Q: How does a helical binder grip a site made mostly of loops, where greasy side chains lie among charges and exposed backbone groups? The target is a bacterial VOC domain-containing protein, and the binder is a 70-residue minibinder.

Target: MVKTIQYRFHHIGIPTTVKREGERYSSTFKMYTSGGEESPYRIQYHRFEEDCPLHPLIKTKTHVAFQVDDLQAAIAGQEIILGPYEPFNGFKVAMIIDSDSPIELIETTLSEEEIWYKHHNNSVIYPEDGLT

Starting binder: SDEIEELERLLATNPQAALMYKIFRLQYRARHGGKPPSEEELIEAFLDYIKNGGKAYFSDFGFDVDSFRQ

Predicted structure:
Amino acid sequence: MVKTIQYRFHHIGIPTTVKREGERYSSTFKMYTSGGEESPYRIQYHRFEEDCPLHPLIKTKTHVAFQVDDLQAAIAGQEIILGPYEPFNGFKVAMIIDSDSPIELIETTLSEEEIWYKHHNNSVIYPEDGLT
Amino acid sequence: SDEIEELERLLATNPQAALMYKIFRLQYRARHGGKPPSEEELIEAFLDYIKNGGKAYFSDFGFDVDSFRQ
Repeated sequence: MVKTIQYRFHHIGIPTTVKREGERYSSTFKMYTSGGEESPYRIQYHRFEEDCPLHPLIKTKTHVAFQVDDLQAAIAGQEIILGPYEPFNGFKVAMIIDSDSPIELIETTLSEEEIWYKHHNNSVIYPEDGLT
Repeated sequence: SDEIEELERLLATNPQAALMYKIFRLQYRARHGGKPPSEEELIEAFLDYIKNGGKAYFSDFGFDVDSFRQ
């Protein structure tokens, strides 16, 4: 019997062209991110620079992120459009396509406090956080 | 090597592949205690990453690691 993968809602990412208060720039992805921890709904907004190298679906479609227990099992046989990679220590990510929709899959050992409320050493997204 | 040359060609022509290499470089440097790795060390390590976990992703870009003689 095939083991069933459990998908636990983590966040939603919505592309926007509107500059938002409190957005933070990622030089790695050439995009601005806002929301997330300040939203009771766990919604992040992403504003992309013209030369952002991310896959076109990531830049144009809302993505839903799920936490899984085993990222390699979850991405097996899927069309991968980003990753797998580790944006910060203990937090592994890949993005796949389900039909026309980007899905983010997350495997992490970090607590919710560690994910949302701490600056991360060796952050891929915000390399400057190594100063904190 | 022929694998490294083909990988470098892919990275030069495919922005999504280049982004993955940029991400890989950031992660690799973090693990090496602040000493910068050489460019040769980085590209060899990236090829190893592809061979051990990234094969399916890079096959979509026409890079088939199994086609190289090992």

A: It has to cover nonpolar surface while giving partners to the polar groups it takes away from water. The structures and binding effects here are all computed, and would need confirming by experiment.

Q: Does Leu19His/Tyr57Trp in the binder improve binding, or is it a liability?

A: It's a predicted liability. Leu19, on helix 2, originally lies against the target's Phe29, Pro53 and Leu54, and Tyr57, on helix 3, against its Ile80 and Ile81. Histidine may be too polar or tryptophan too large, but the mutant has no reliable placement to explain the loss.

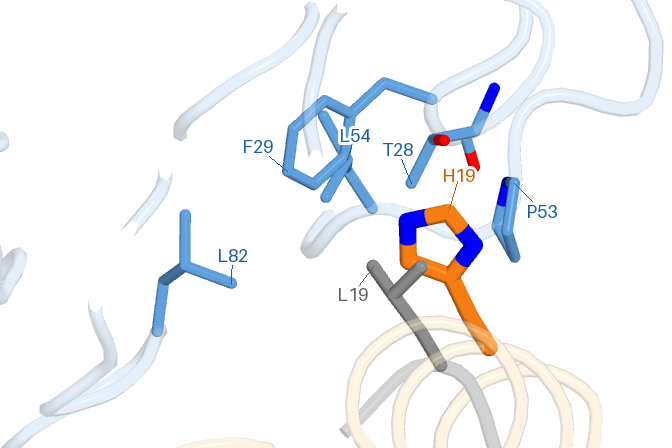
Leu19His is shown near target Phe29, Pro53 and Leu54, with the old side chain gray, the new one orange and target residues blue. In every panel, a dashed line is a polar contact in that particular model; the text goes by what most predictions agree on, which may be fewer bonds.

Q: Should Gly53Tyr go into the affinity-maturation round?

A: It's optional; predicted binding seems unaffected. Gly53, on helix 3, has no lasting target contact, and tyrosine only grazes the target's Pro84, while binder Met20 loses target Leu82. The starting binder remains the best design so far.

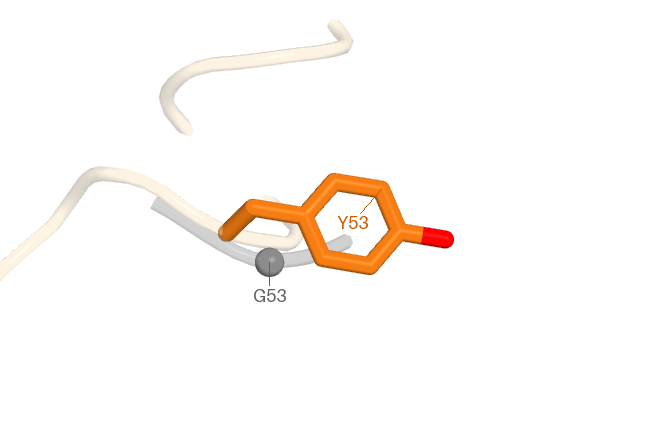
Gly53Tyr is shown with no target residue near enough to draw.

Q: What is your best estimate: does Gln16Met/Leu19Phe/Arg31Glu strengthen, weaken or preserve binding?

A: It weakens it, by this estimate, and leaves the binding geometry uncertain. Along helix 2, the mutations replace Gln16 against the target's His55, enlarge Leu19, and reverse the charge of Arg31, which forms a salt bridge with the target's Glu86. Any of these could contribute.

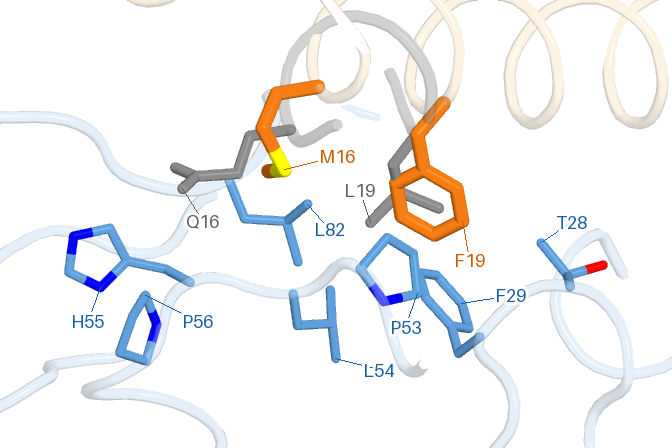
Leu19Phe and Gln16Met are shown with target Phe29, Pro53, Leu54 and His55.

Q: If we make just Leu19Phe/Arg31Glu, do we lose affinity?

A: Yes, predicted affinity falls even with Gln16 intact, again without a dependable structure. Phenylalanine may crowd leucine's niche, and glutamate may repel the target's Glu86, but their effects aren't separated.

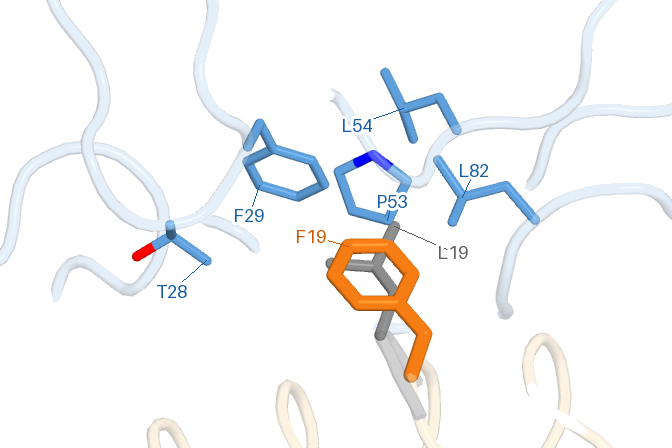
Leu19Phe is shown with target Phe29, Pro53 and Leu54.

Q: How would Ala30Arg/His32Asn/Tyr49Trp change the interaction?

A: It is predicted to strengthen it, making this the best design so far. On helix 2, Ala30 touches only the target's Asn122. Arginine reaches further, hydrogen bonding to target Asn89 and the backbone of Glu86, Pro87 and Asn122, and resting against Phe88. Its hydrogen-bond donors plausibly suit a loop's exposed carbonyls.

Binder position 32 makes no steady contact either way, and on helix 3, Trp49 trades tyrosine's hydrogen bond to the target's Pro84 backbone for a glancing touch. No mutation is isolated here, and all three carry forward.

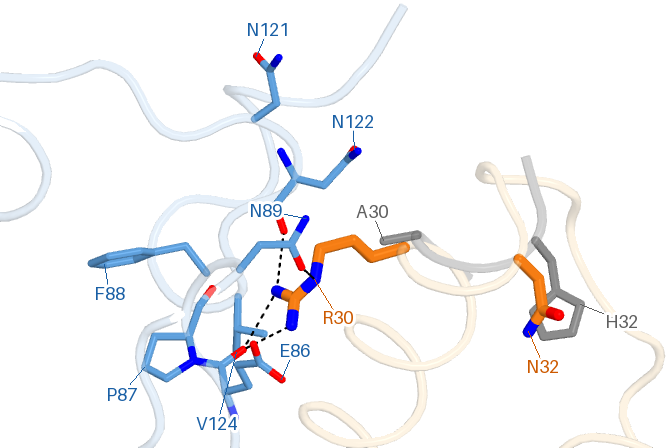
Ala30Arg and His32Asn are shown with target Glu86, Pro87, Phe88, Asn89 and Asn122.

Q: Is Tyr57Phe an improvement or a liability?

A: It improves predicted binding and is kept. Both rings cover the target's Ile80, Ile81 and Leu82, and binder Ala56 now meets that Ile80 too. The likely explanation is that such a greasy patch offers tyrosine's hydroxyl little in return for lost water.

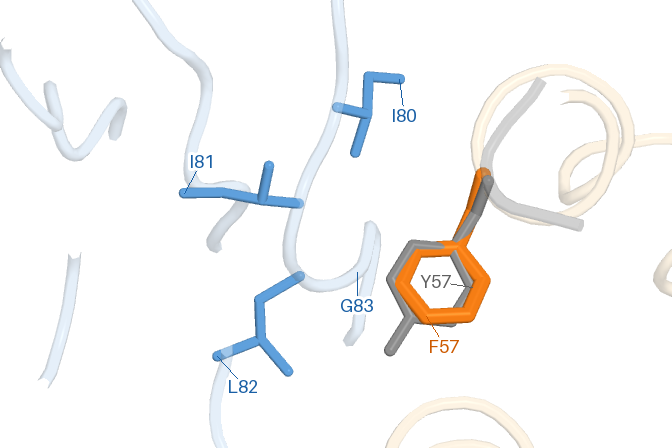
Tyr57Phe is shown with target Ile80, Ile81, Leu82 and Gly83.

Q: Should Pro15Tyr/Met20Gln/Leu26Val go forward?

A: No; it seems to undermine predicted binding severely, and no convincing bound arrangement emerges. These helix 2 residues normally supply nonpolar contacts: Pro15 with target Pro53, Met20 with target Leu82 and Gly83, and Leu26 with target Val124. Changing their size and polarity together may spoil the fit.

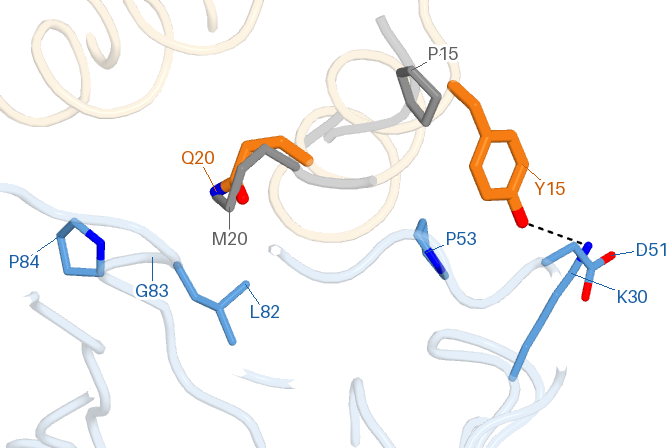
Pro15Tyr and Met20Gln are shown with target Pro53, Leu82 and Gly83.

Q: Would you estimate that Leu19Met/Lys22His strengthens, weakens or preserves binding?

A: It weakens it, by this estimate. Met19 keeps most of leucine's partners but loses the target's Thr28. His22, a helical turn along, touches that threonine but gives up lysine's hydrogen bond to the target's Ser27 backbone, perhaps for lack of reach. Binder Pro15 and Gln16 also lose their contacts.

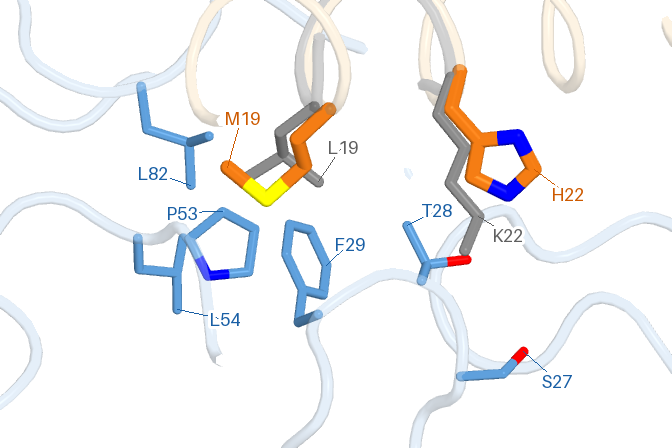
Leu19Met and Lys22His are shown with target Ser27, Thr28, Phe29 and Pro53.

Q: If we make Leu19Ile/Lys22Thr/Leu26Phe, do we lose affinity?

A: Yes, predicted affinity falls sharply, and the new contacts can't be assigned with confidence. Threonine is probably too short to replace lysine at the target's Ser27. It and isoleucine also branch close to the backbone, which could disturb the helix, while phenylalanine adds bulk near the target's Val124.

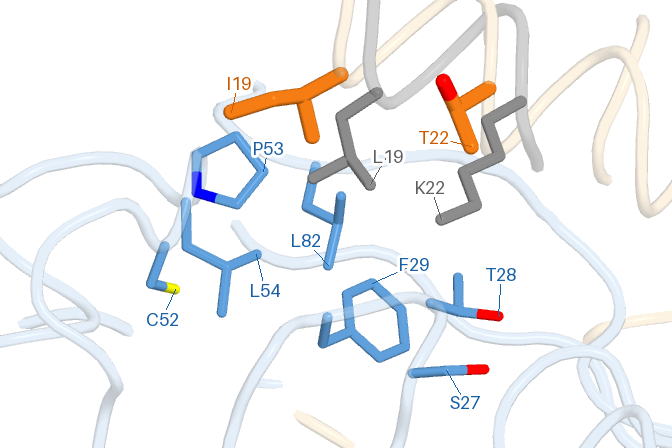
Leu19Ile and Lys22Thr are laid onto the earlier design's pose, beside target Ser27, Thr28, Phe29 and Leu54.

Q: How would Met20Gln alone change the interaction?

A: It would be expected to weaken it. Glutamine gains a hydrogen bond to the target's Gly83 backbone but gives up methionine's packing, and binder Ala56 and Phe57 lose contacts around target Ile80. The new bond apparently can't repay the lost nonpolar contact. The drop is milder than with Pro15Tyr/Met20Gln/Leu26Val, suggesting that the other pair adds harm there.

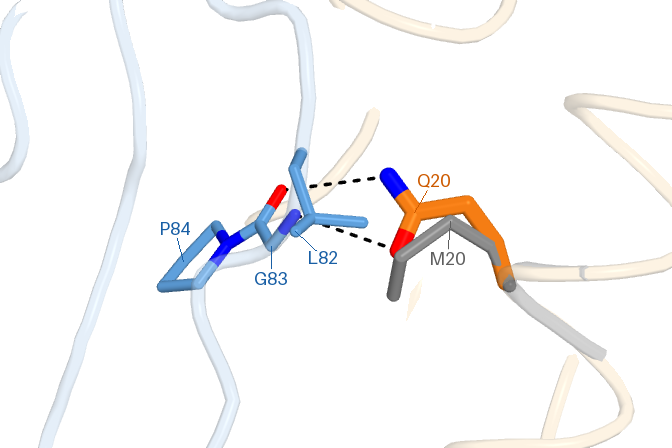
Met20Gln is shown with target Leu82, Gly83 and Pro84.

Q: Does Gly53Tyr/Asp60Asn improve binding, or is it a liability?

A: It improves modelled binding, and both mutations stay. Asp60, on helix 3, sits near the target's Glu79, another negative charge. Asparagine removes that pairing and hydrogen bonds to the target's Ile80 backbone. Tyr53 only brushes target Pro84 and is neutral in the starting binder, which points toward Asn60, although the backgrounds differ. The gain comes despite binder Arg31 losing its salt bridge.

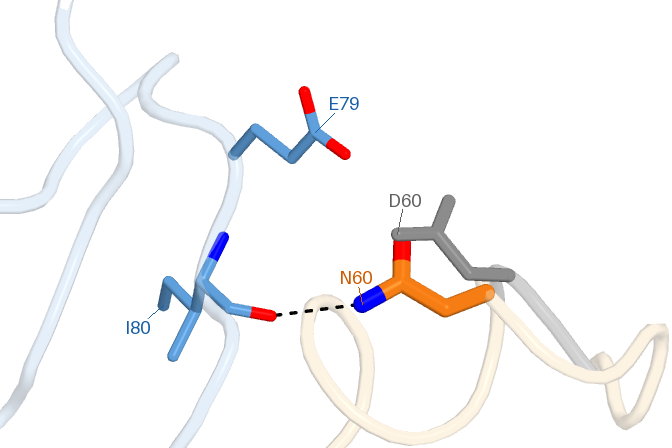
Asp60Asn is shown with target Glu79 and Ile80.

Q: Should Leu26Ile/Gln27Glu go into the maturation round?

A: Yes; it seems to boost predicted binding, and this becomes the best design so far. Ile26 keeps the target's Val124 and Pro127 but leaves its Thr28. Glu27, like glutamine, lies against target Tyr85 and hydrogen bonds to the Glu86 backbone. Nearby, binder Arg29 gains contact with target Leu131. These small shifts don't clearly explain the gain.

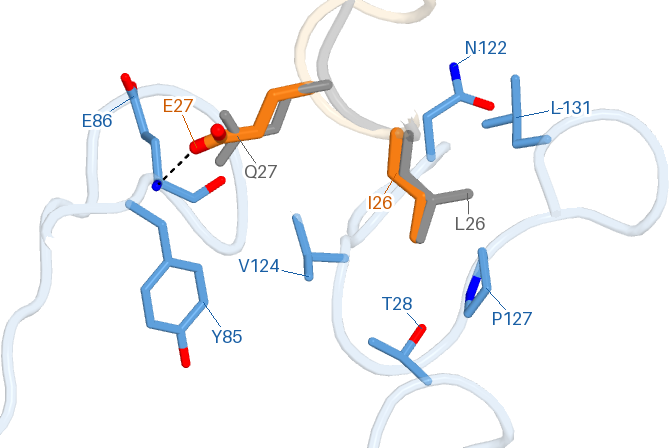
Leu26Ile and Gln27Glu are shown with target Tyr85, Glu86, Val124, Pro127 and Leu131.

Q: What is your estimate for Gln16Met/Glu27Asn: stronger, weaker or unchanged?

A: Much weaker, by this estimate. Met16 still meets the target's His55, but the shorter Asn27 loses both target Tyr85 and the Glu86 backbone bond. Binder Arg29, Arg30 and Trp49 shed contacts too. Reach at position 27 may matter, though Met16 can't be cleared.

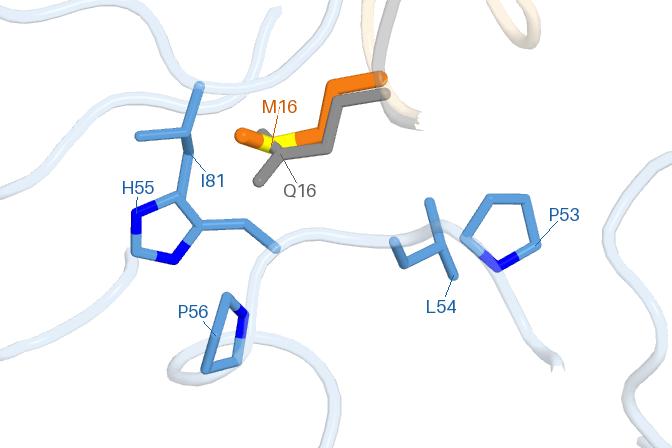
Gln16Met is shown with target Leu54, His55 and Pro56.

Q: Do we lose affinity with Ile23Met/Trp49Met/Phe57Ser?

A: Yes, computed affinity drops steeply. On helix 2, Met23 keeps isoleucine's contacts with the target's Phe29, Tyr85 and Val124, and adds its Leu82. But Met49 and Ser57 let go of target Pro84 and Ile80 through Leu82, and binder Asn60 loses its hydrogen bond. Removing both rings plausibly loosens helix 3's hold.

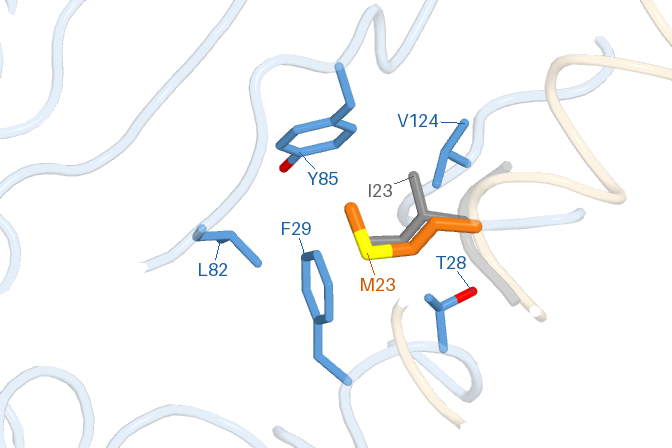
Ile23Met is shown with target Phe29, Leu82, Tyr85 and Val124.

Q: How would Ile26Tyr/Arg30Tyr change the interaction?

A: It would greatly weaken it, according to the prediction. Tyr26 retains isoleucine's partners and adds target Thr28, though binder Arg29 loses target Leu131. Tyr30 leans on the target's Asn122 and Ser123 with none of arginine's hydrogen bonds, a likely cost that this pair doesn't isolate.

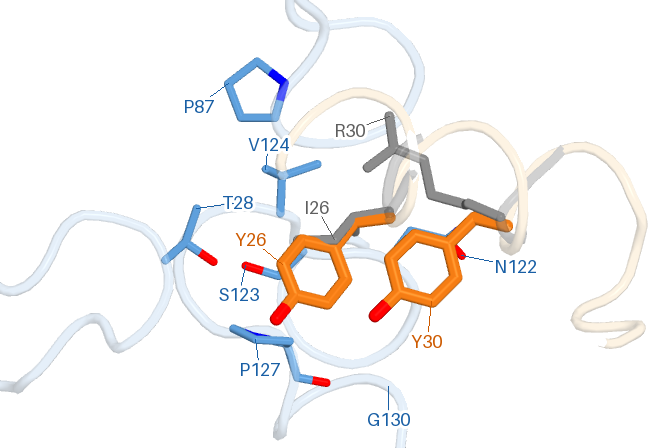
Arg30Tyr and Ile26Tyr are shown with target Asn122, Ser123, Val124 and Pro127.

Q: Is Ile26Ala/Trp49Tyr an improvement or a liability?

A: It's a predicted liability. The small Ala26 keeps target Val124 but no longer reaches Pro127. Binder Arg29 loses target Leu131, and Arg30 its bond to the target's Asn122 backbone. Tyr49 swaps tryptophan's packing for a hydrogen bond to the target's Pro84 backbone, which apparently doesn't compensate.

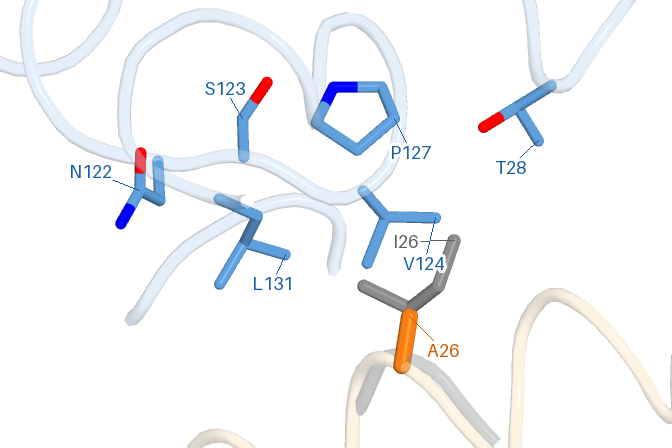
Ile26Ala is shown with target Asn122, Val124, Pro127 and Leu131.

Q: Which design is best overall?

A: The one carrying Leu26Ile/Gln27Glu/Ala30Arg/His32Asn/Tyr49Trp/Gly53Tyr/Tyr57Phe/Asp60Asn. It is predicted to bind far better than the start, with a confidently modelled interface.

Its sequence is: SDEIEELERLLATNPQAALMYKIFRIEYRRRNGGKPPSEEELIEAFLDWIKNYGKAFFSNFGFDVDSFRQ

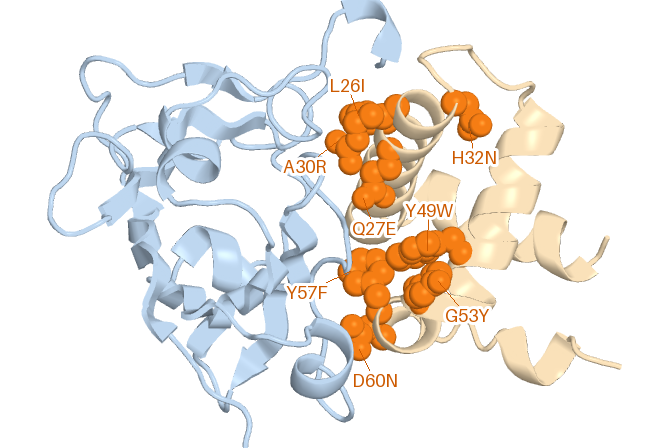
The whole final complex is shown with the target pale blue, the binder pale orange and side chains that differ from the start as orange spheres.

Q: What does this target want from a binder?

A: The predictions favor a nonpolar stripe on binder helix 2, formed by Leu19, Met20, Ile23 and Ile26, bordered by polar side chains long enough to reach the target's backbone: Lys22, Glu27, Arg29 and Arg30. On helix 3, they favor Trp49 against target Pro84, Phe57 over target Ile80 through Leu82, and neutral Asn60 near target Glu79.

They disfavor glutamine at binder position 20 and a ring hydroxyl at 57. Less certainly, since the mutations come in combinations, they argue against replacing Leu19, shortening 22, 26 or 27, putting rings at 26 or 30, removing the rings at 49 and 57, or leaving a negative charge at 60.